Engineer: The target is a DUF4258 domain-containing protein from Burkholderiales: MTHAERSHTKRRLAERYGLEVSSDDLFKMAKALAHGQATLIAKQSRGVDHWLLDYQGLQLRLVFDRQRRSIITALPPLP

The starting antibody Fv, numbered sequentially along each chain, is: VH: QVQLQESGPGLVEPSGTLSLTCAVSGGSISRSDFLTWVRQTPGTGLEWIGEIAFSGRTRYNPSLKSRVTISVDKSKNQFSLKLSSVIAADTAAYYCARSRISSRGFDYWGQGTLVTVSS VL: DIQMTQSPSSLSASVGDRVSITCRASQNINSYLNWYQQKPGKAPKLLINAASTLGSGVPSRVSGSGSGTDFTLTISSLQSEDFATYYCQQYKGGRFTFGQGTKVEIK

Predicted complex (target, then binder):
Amino acid sequence: MTHAERSHTKRRLAERYGLEVSSDDLFKMAKALAHGQATLIAKQSRGVDHWLLDYQGLQLRLVFDRQRRSIITALPPLP
Amino acid sequence: QVQLQESGPGLVEPSGTLSLTCAVSGGSISRSDFLTWVRQTPGTGLEWIGEIAFSGRTRYNPSLKSRVTISVDKSKNQFSLKLSSVIAADTAAYYCARSRISSRGFDYWGQGTLVTVSS
Amino acid sequence: DIQMTQSPSSLSASVGDRVSITCRASQNINSYLNWYQQKPGKAPKLLINAASTLGSGVPSRVSGSGSGTDFTLTISSLQSEDFATYYCQQYKGGRFTFGQGTKVEIK
Repeated sequence: MTHAERSHTKRRLAERYGLEVSSDDLFKMAKALAHGQATLIAKQSRGVDHWLLDYQGLQLRLVFDRQRRSIITALPPLP
Repeated sequence: QVQLQESGPGLVEPSGTLSLTCAVSGGSISRSDFLTWVRQTPGTGLEWIGEIAFSGRTRYNPSLKSRVTISVDKSKNQFSLKLSSVIAADTAAYYCARSRISSRGFDYWGQGTLVTVSS
Repeated sequence: DIQMTQSPSSLSASVGDRVSITCRASQNINSYLNWYQQKPGKAPKLLINAASTLGSGVPSRVSGSGSGTDFTLTISSLQSEDFATYYCQQYKGGRFTFGQGTKVEIK
């Protein structure tokens, strides 16, 4: 994850989920996604997909780049 | 070392509003903190009421959501609970407690305060 | 909602006994389960987080195990300070729920 991607994802998690996470939390989330420990919601182009991750009992919608093993952003919770 | 202490009226009339404050001392409310309200009766046991994150974002027990408000005052290092339209079944010991995003165990608890709903 | 059922509701034991308390979830909660100890007139105290991780200051005679739906709290050699009521609590869903409690009494 680039510094920009970490900063952006932290901001979106705070805005959309009310979560103040550390970089260590983001690395744990990315590791879980890279190991397929989440539910695929939607495929997107170029291996960038939408996932539902259960992190500490919270359901997070995350955009994940499989090739770079990197979280791009957090999407709003499903309606 | 963080300490939590509940305060508020111990007696509330039916249909009134239960209002409690949790004061945090021995440290500041952290960005990674969740403050939780839990209540307990001998008959119903422990029941989670809801939580508030440092950001002010709340999550409530669906069975209480229409009547509950949790808020935070960062300048006073305090959280509050308001439960409206109270009934006898709301009589309980009320606790505030803390968890963190990295661990969802309630590692600090207040001593609890009894609130009685009675006419 | 995820219901948590503890067994037994109470037990009698002597100092030095090995005791086990079980907790069953109505659906898979992974390892998102806490154990608490509560003495009369006191707030609950965290013993175990995430099914098996000991809380701060918790003696090594206390252990937790299990995942999915079935969980166990074990005290390998009961001490006088362990006579209390024990609660499990799940945090998998958006609503946390507690077991009904297990009272551990002096025989």

Analyst: Every structure and outcome here is predicted, and none comes from measurement.

Engineer: What does F to I at VH position 34 do? The ring rests against target L19.

Analyst: It is expected to hurt. No reliable binding pose emerges, perhaps because the smaller isoleucine leaves L19 poorly covered.

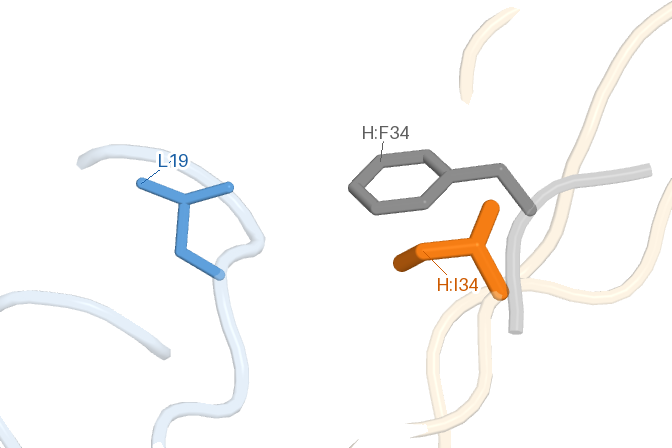
VH F34 to I beside target L19, with the old side chain gray, the new orange and the target blue. Here and below, any dashes link polar atoms that lie close in one sampled model; some don't hold up in repeat predictions, and the text doesn't count them.

Engineer: And I to L at VH 101, which touches target Y55 and L58?

Analyst: That is expected to help, and it becomes the parent. Leucine meets target V21, Y55 and Q56, and its backbone hydrogen-bonds to Q56. Branching farther from the backbone probably suits this largely hydrophobic patch.

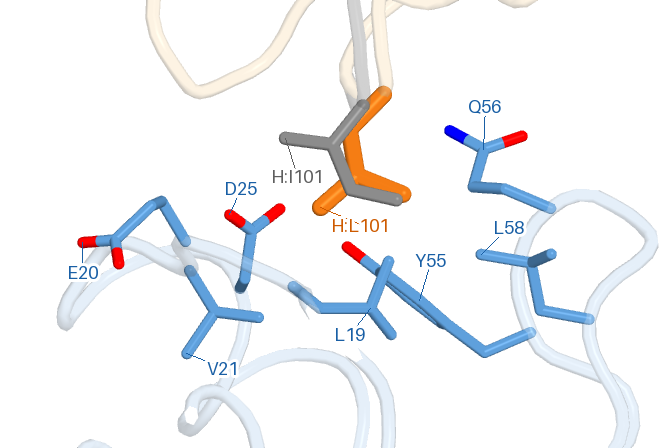
VH I101 to L among target V21, Y55, Q56 and L58.

Engineer: Take S to Y at VH 55 with L to P at VH 101. The serine hydrogen-bonds to target G18's backbone, and the leucine has those V21, Y55 and Q56 contacts.

Analyst: The pair is expected to hurt badly, leaving no dependable pose. Proline lacks a backbone NH and tyrosine may crowd G18, so either could be responsible.

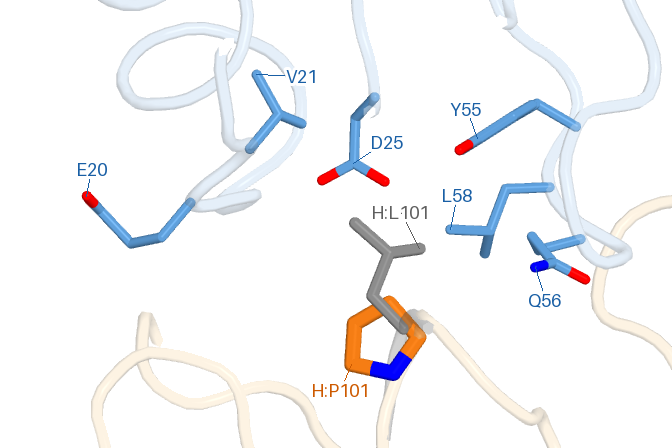
VH L101 to P on the parent's pose, near target V21, Y55 and Q56.

Engineer: What about S to G at VH 55, the G18 contact, plus Y to E at VL 32, which bonds to the backbone of target D54 and Q56?

Analyst: Expect it to hurt greatly. The pose is uncertain. Both swaps remove hydrogen-bonding hydroxyls, and glutamate might also repel D54.

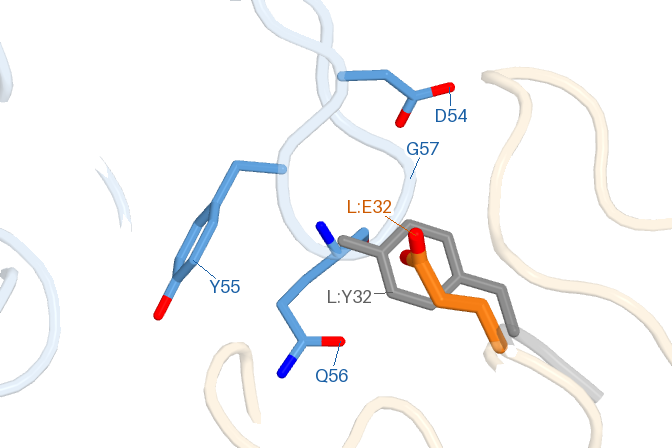
VL Y32 to E on the parent's pose, near target D54 and Q56.

Engineer: Suppose that serine by G18 changes alone, S to N at VH 55.

Analyst: Little difference is expected, so the parent stays. Asparagine still touches G18, though its bond there and VL Y32's bond to target Q56 disappear. Neither seems essential here.

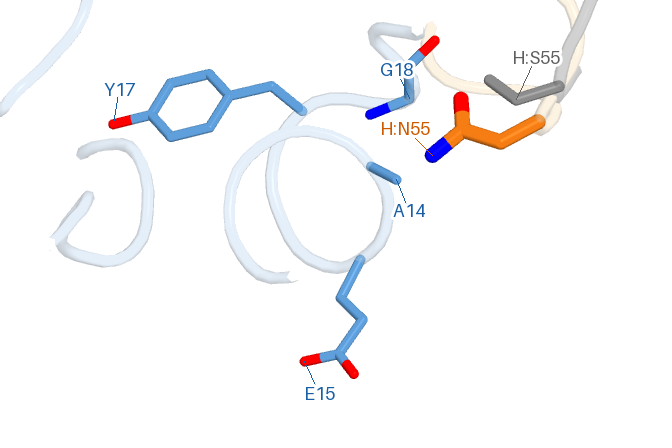
VH S55 to N near target E15 and G18.

Engineer: Now combine VH swaps F to I at 34, S to N at 55 and R to M at 59. The old residues touch target L19, G18 and L58, respectively.

Analyst: This design is expected to hurt severely. It finds no convincing pose, and uncovering L19 is again a suspect.

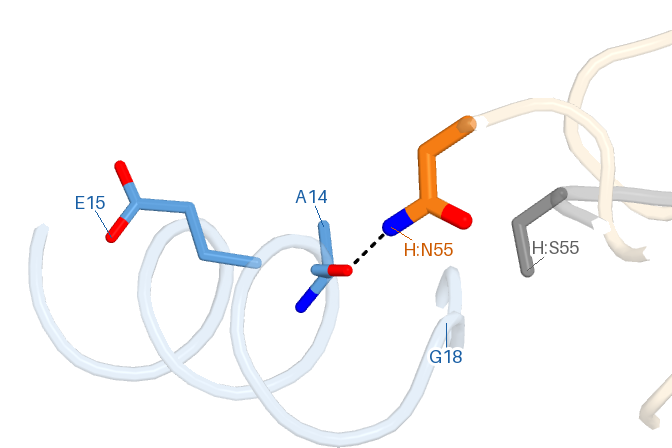
VH S55 to N near target A14, E15 and G18.

Engineer: How about S to V at VH 103, which only grazes target Q56?

Analyst: It is expected to be neutral and is not kept. Valine makes no lasting target contact, suggesting a peripheral position.

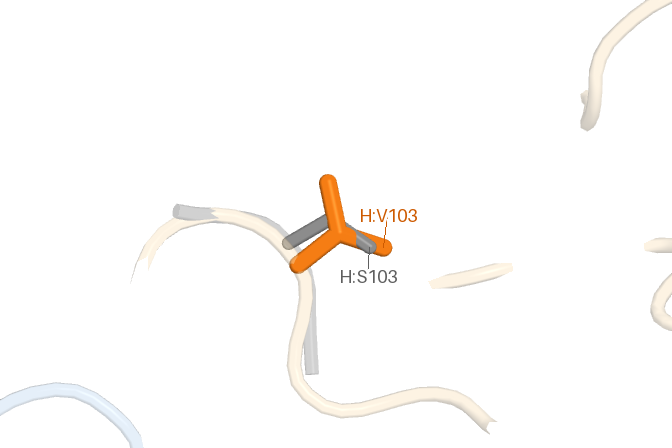
VH S103 to V, with no target residue near enough to draw.

Engineer: Consider R to K at VH 57 and R to L at VH 104. R57 lies against target Y17, while R104 hydrogen-bonds to target Q56's backbone.

Analyst: Together they are expected to hurt a lot, with no trustworthy pose. Leucine's side chain cannot make that bond, and lysine lacks arginine's flat tip for packing against a ring. Their shares cannot be separated.

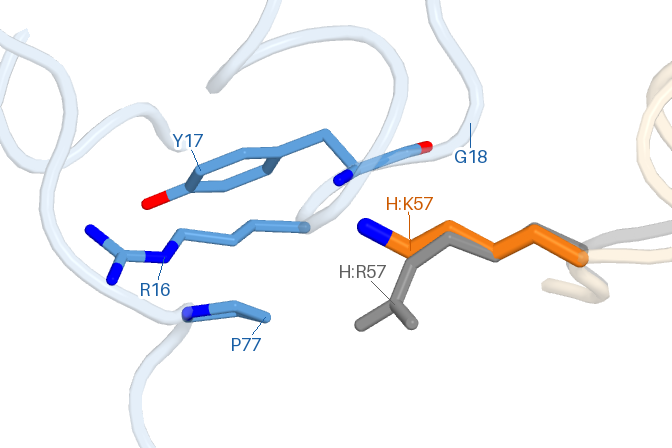
VH R57 to K on the parent's pose, near target Y17 and P77.

Engineer: What if S to N at VH 55 and R to M at VH 59, the G18 and L58 contacts, come by themselves?

Analyst: They are expected to help, and both enter the parent. N55 bonds to target E15's backbone, while VH A53, R57 and L101 pick up target G18, P77 and L19, respectively. M59 has no steady contact, but N55 alone is neutral, so methionine may help the loop settle. The comparison also implicates I34 in the earlier triple swap.

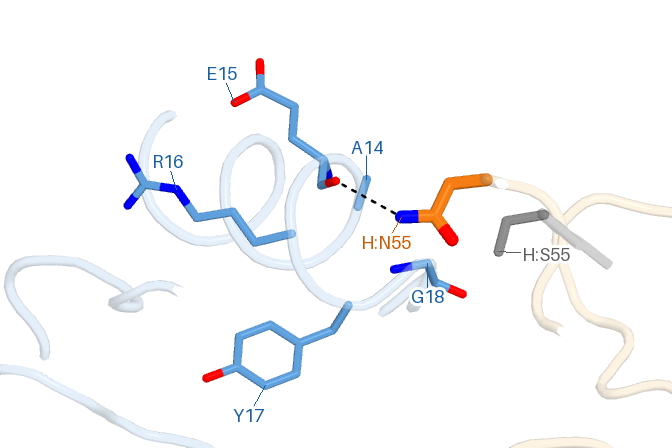
VH S55 to N beside target E15, Y17 and G18.

Engineer: Next come R to E at VH 31, F to I at VH 34 and A to F at VH 53. R31 forms a salt bridge with target E20, F34 touches L19, and A53 touches G18.

Analyst: This set is expected to help greatly and becomes the parent. F53 spreads over target G18, L19 and L58, which I34 scarcely reaches. VH S32 gains a backbone bond to E20, and VH L101 and S102 gain them to Q56. The new ring plausibly takes over from F34, making isoleucine tolerable, though no swap is isolated. E31 puts like charge beside E20, so electrostatics there do not explain the gain.

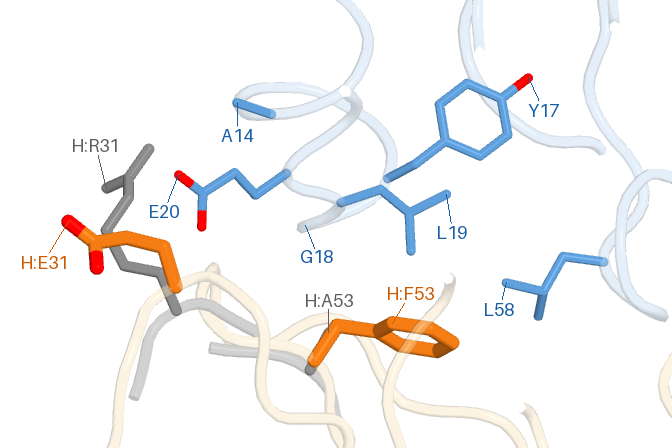
VH A53 to F and R31 to E, with target G18, L19, E20 and L58.

Engineer: What happens with F to L at VH 53, over G18, L19 and L58, plus G to L at VL 94? That glycine bonds backbone to backbone with target G57.

Analyst: They are expected to hurt sharply. The pose becomes unreliable, possibly from lost ring coverage, crowding at G57, or both.

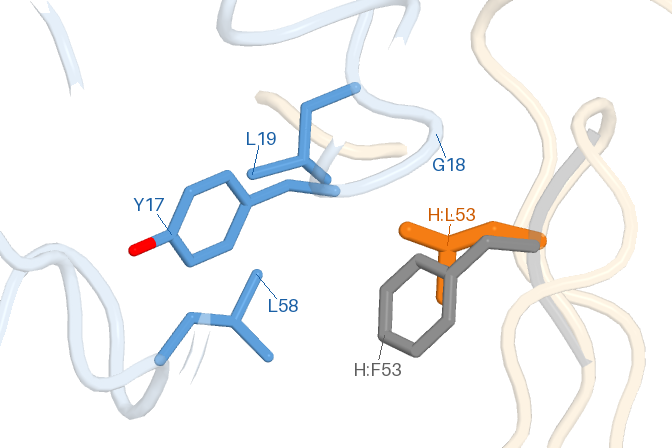
VH F53 to L on the parent's pose, near target G18, L19 and L58.

Engineer: And G to Y at VL 94 alone, at that G57 contact?

Analyst: That too is expected to hurt badly, with no credible pose. The close backbone approach probably needs glycine's small size or flexibility.

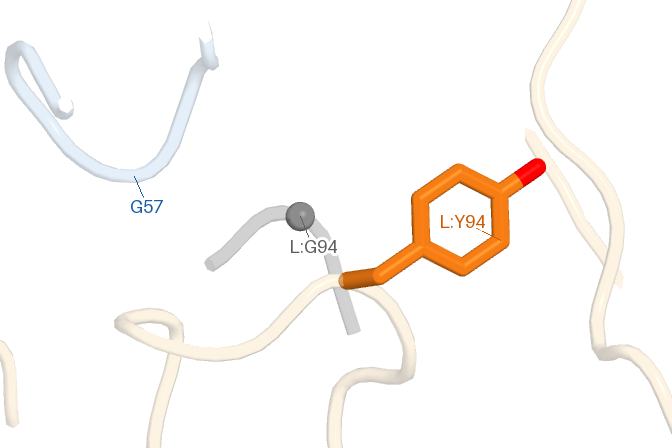
VL G94 to Y on the parent's pose, beside target G57.

Engineer: Try E to H at VH 31, against target E20, with F to Y at VH 54, which brushes target G18.

Analyst: No real change is expected, and the parent stands. H31 still touches E20, and Y54 remains marginal. Relieving the like charge brings no evident benefit in this pairing.

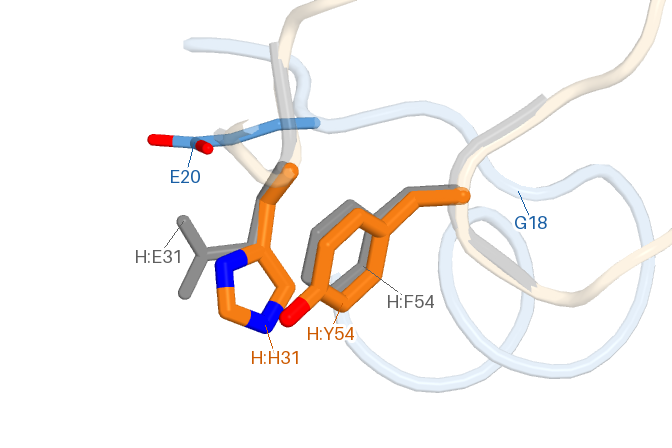
VH E31 to H and F54 to Y, near target G18 and E20.

Engineer: What about reverting VH E to R at 31, F to A at 53 and L to I at 101? They currently meet target E20, the L19 patch and the Y55 patch.

Analyst: Going back is expected to hurt heavily, and no firm pose remains. With I34 retained, neither 34 nor 53 offers L19 a ring, a likely cause alongside losing L101.

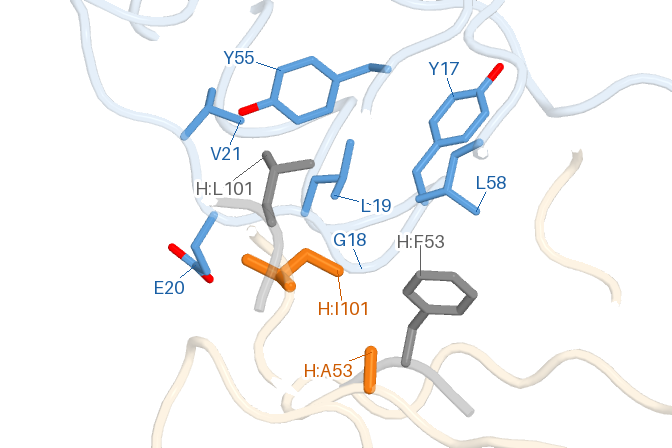
VH L101 to I and F53 to A, near target L19, V21, Y55 and L58.

Engineer: And F to S at VH 54 with R to N at VH 104? F54 skims target G18, while R104 bonds to Q56's backbone and touches L58.

Analyst: The pair is expected to hurt greatly, leaving the pose in doubt. Asparagine may be too short to reach Q56, although F54 could matter for loop shape.

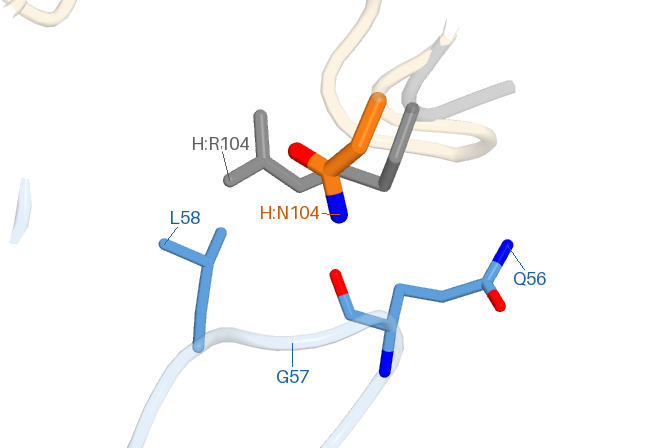
VH R104 to N on the parent's pose, near target Q56 and L58.

Engineer: Which design is best overall?

Analyst: The one carrying VH E31, I34, F53, N55, M59 and L101, with VL unchanged. It has a confident modelled interface and is predicted to be far better than the start: VH: QVQLQESGPGLVEPSGTLSLTCAVSGGSISESDILTWVRQTPGTGLEWIGEIFFNGRTMYNPSLKSRVTISVDKSKNQFSLKLSSVIAADTAAYYCARSRLSSRGFDYWGQGTLVTVSS VL: DIQMTQSPSSLSASVGDRVSITCRASQNINSYLNWYQQKPGKAPKLLINAASTLGSGVPSRVSGSGSGTDFTLTISSLQSEDFATYYCQQYKGGRFTFGQGTKVEIK

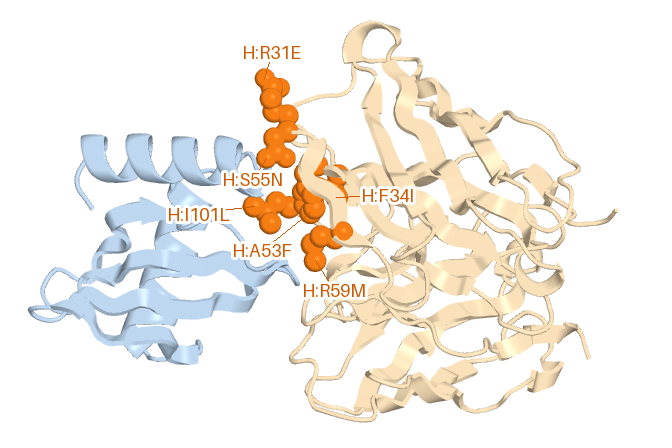
The final complex, target pale blue and binder pale orange, with changed side chains as orange spheres.

Engineer: So what does this target want from a binder?

Analyst: The predictions favor hydrophobic cover combined with backbone hydrogen bonds. That means an aromatic ring at VH 53 over target G18, L19 and L58, and leucine at VH 101 against V21 and Y55. VH N55, paired with M59, reaches E15's backbone, and glycine at VL 94 allows a close approach to G57.

They also favor keeping VH R57 against Y17, and VH R104 and VL Y32 bonding around Q56, though these change only alongside other swaps. VH 103 looks tolerant, and VH 31 needs no salt bridge. Avoid bulk at VL 94, and avoid leaving target L19 without a ring from VH 34 or 53.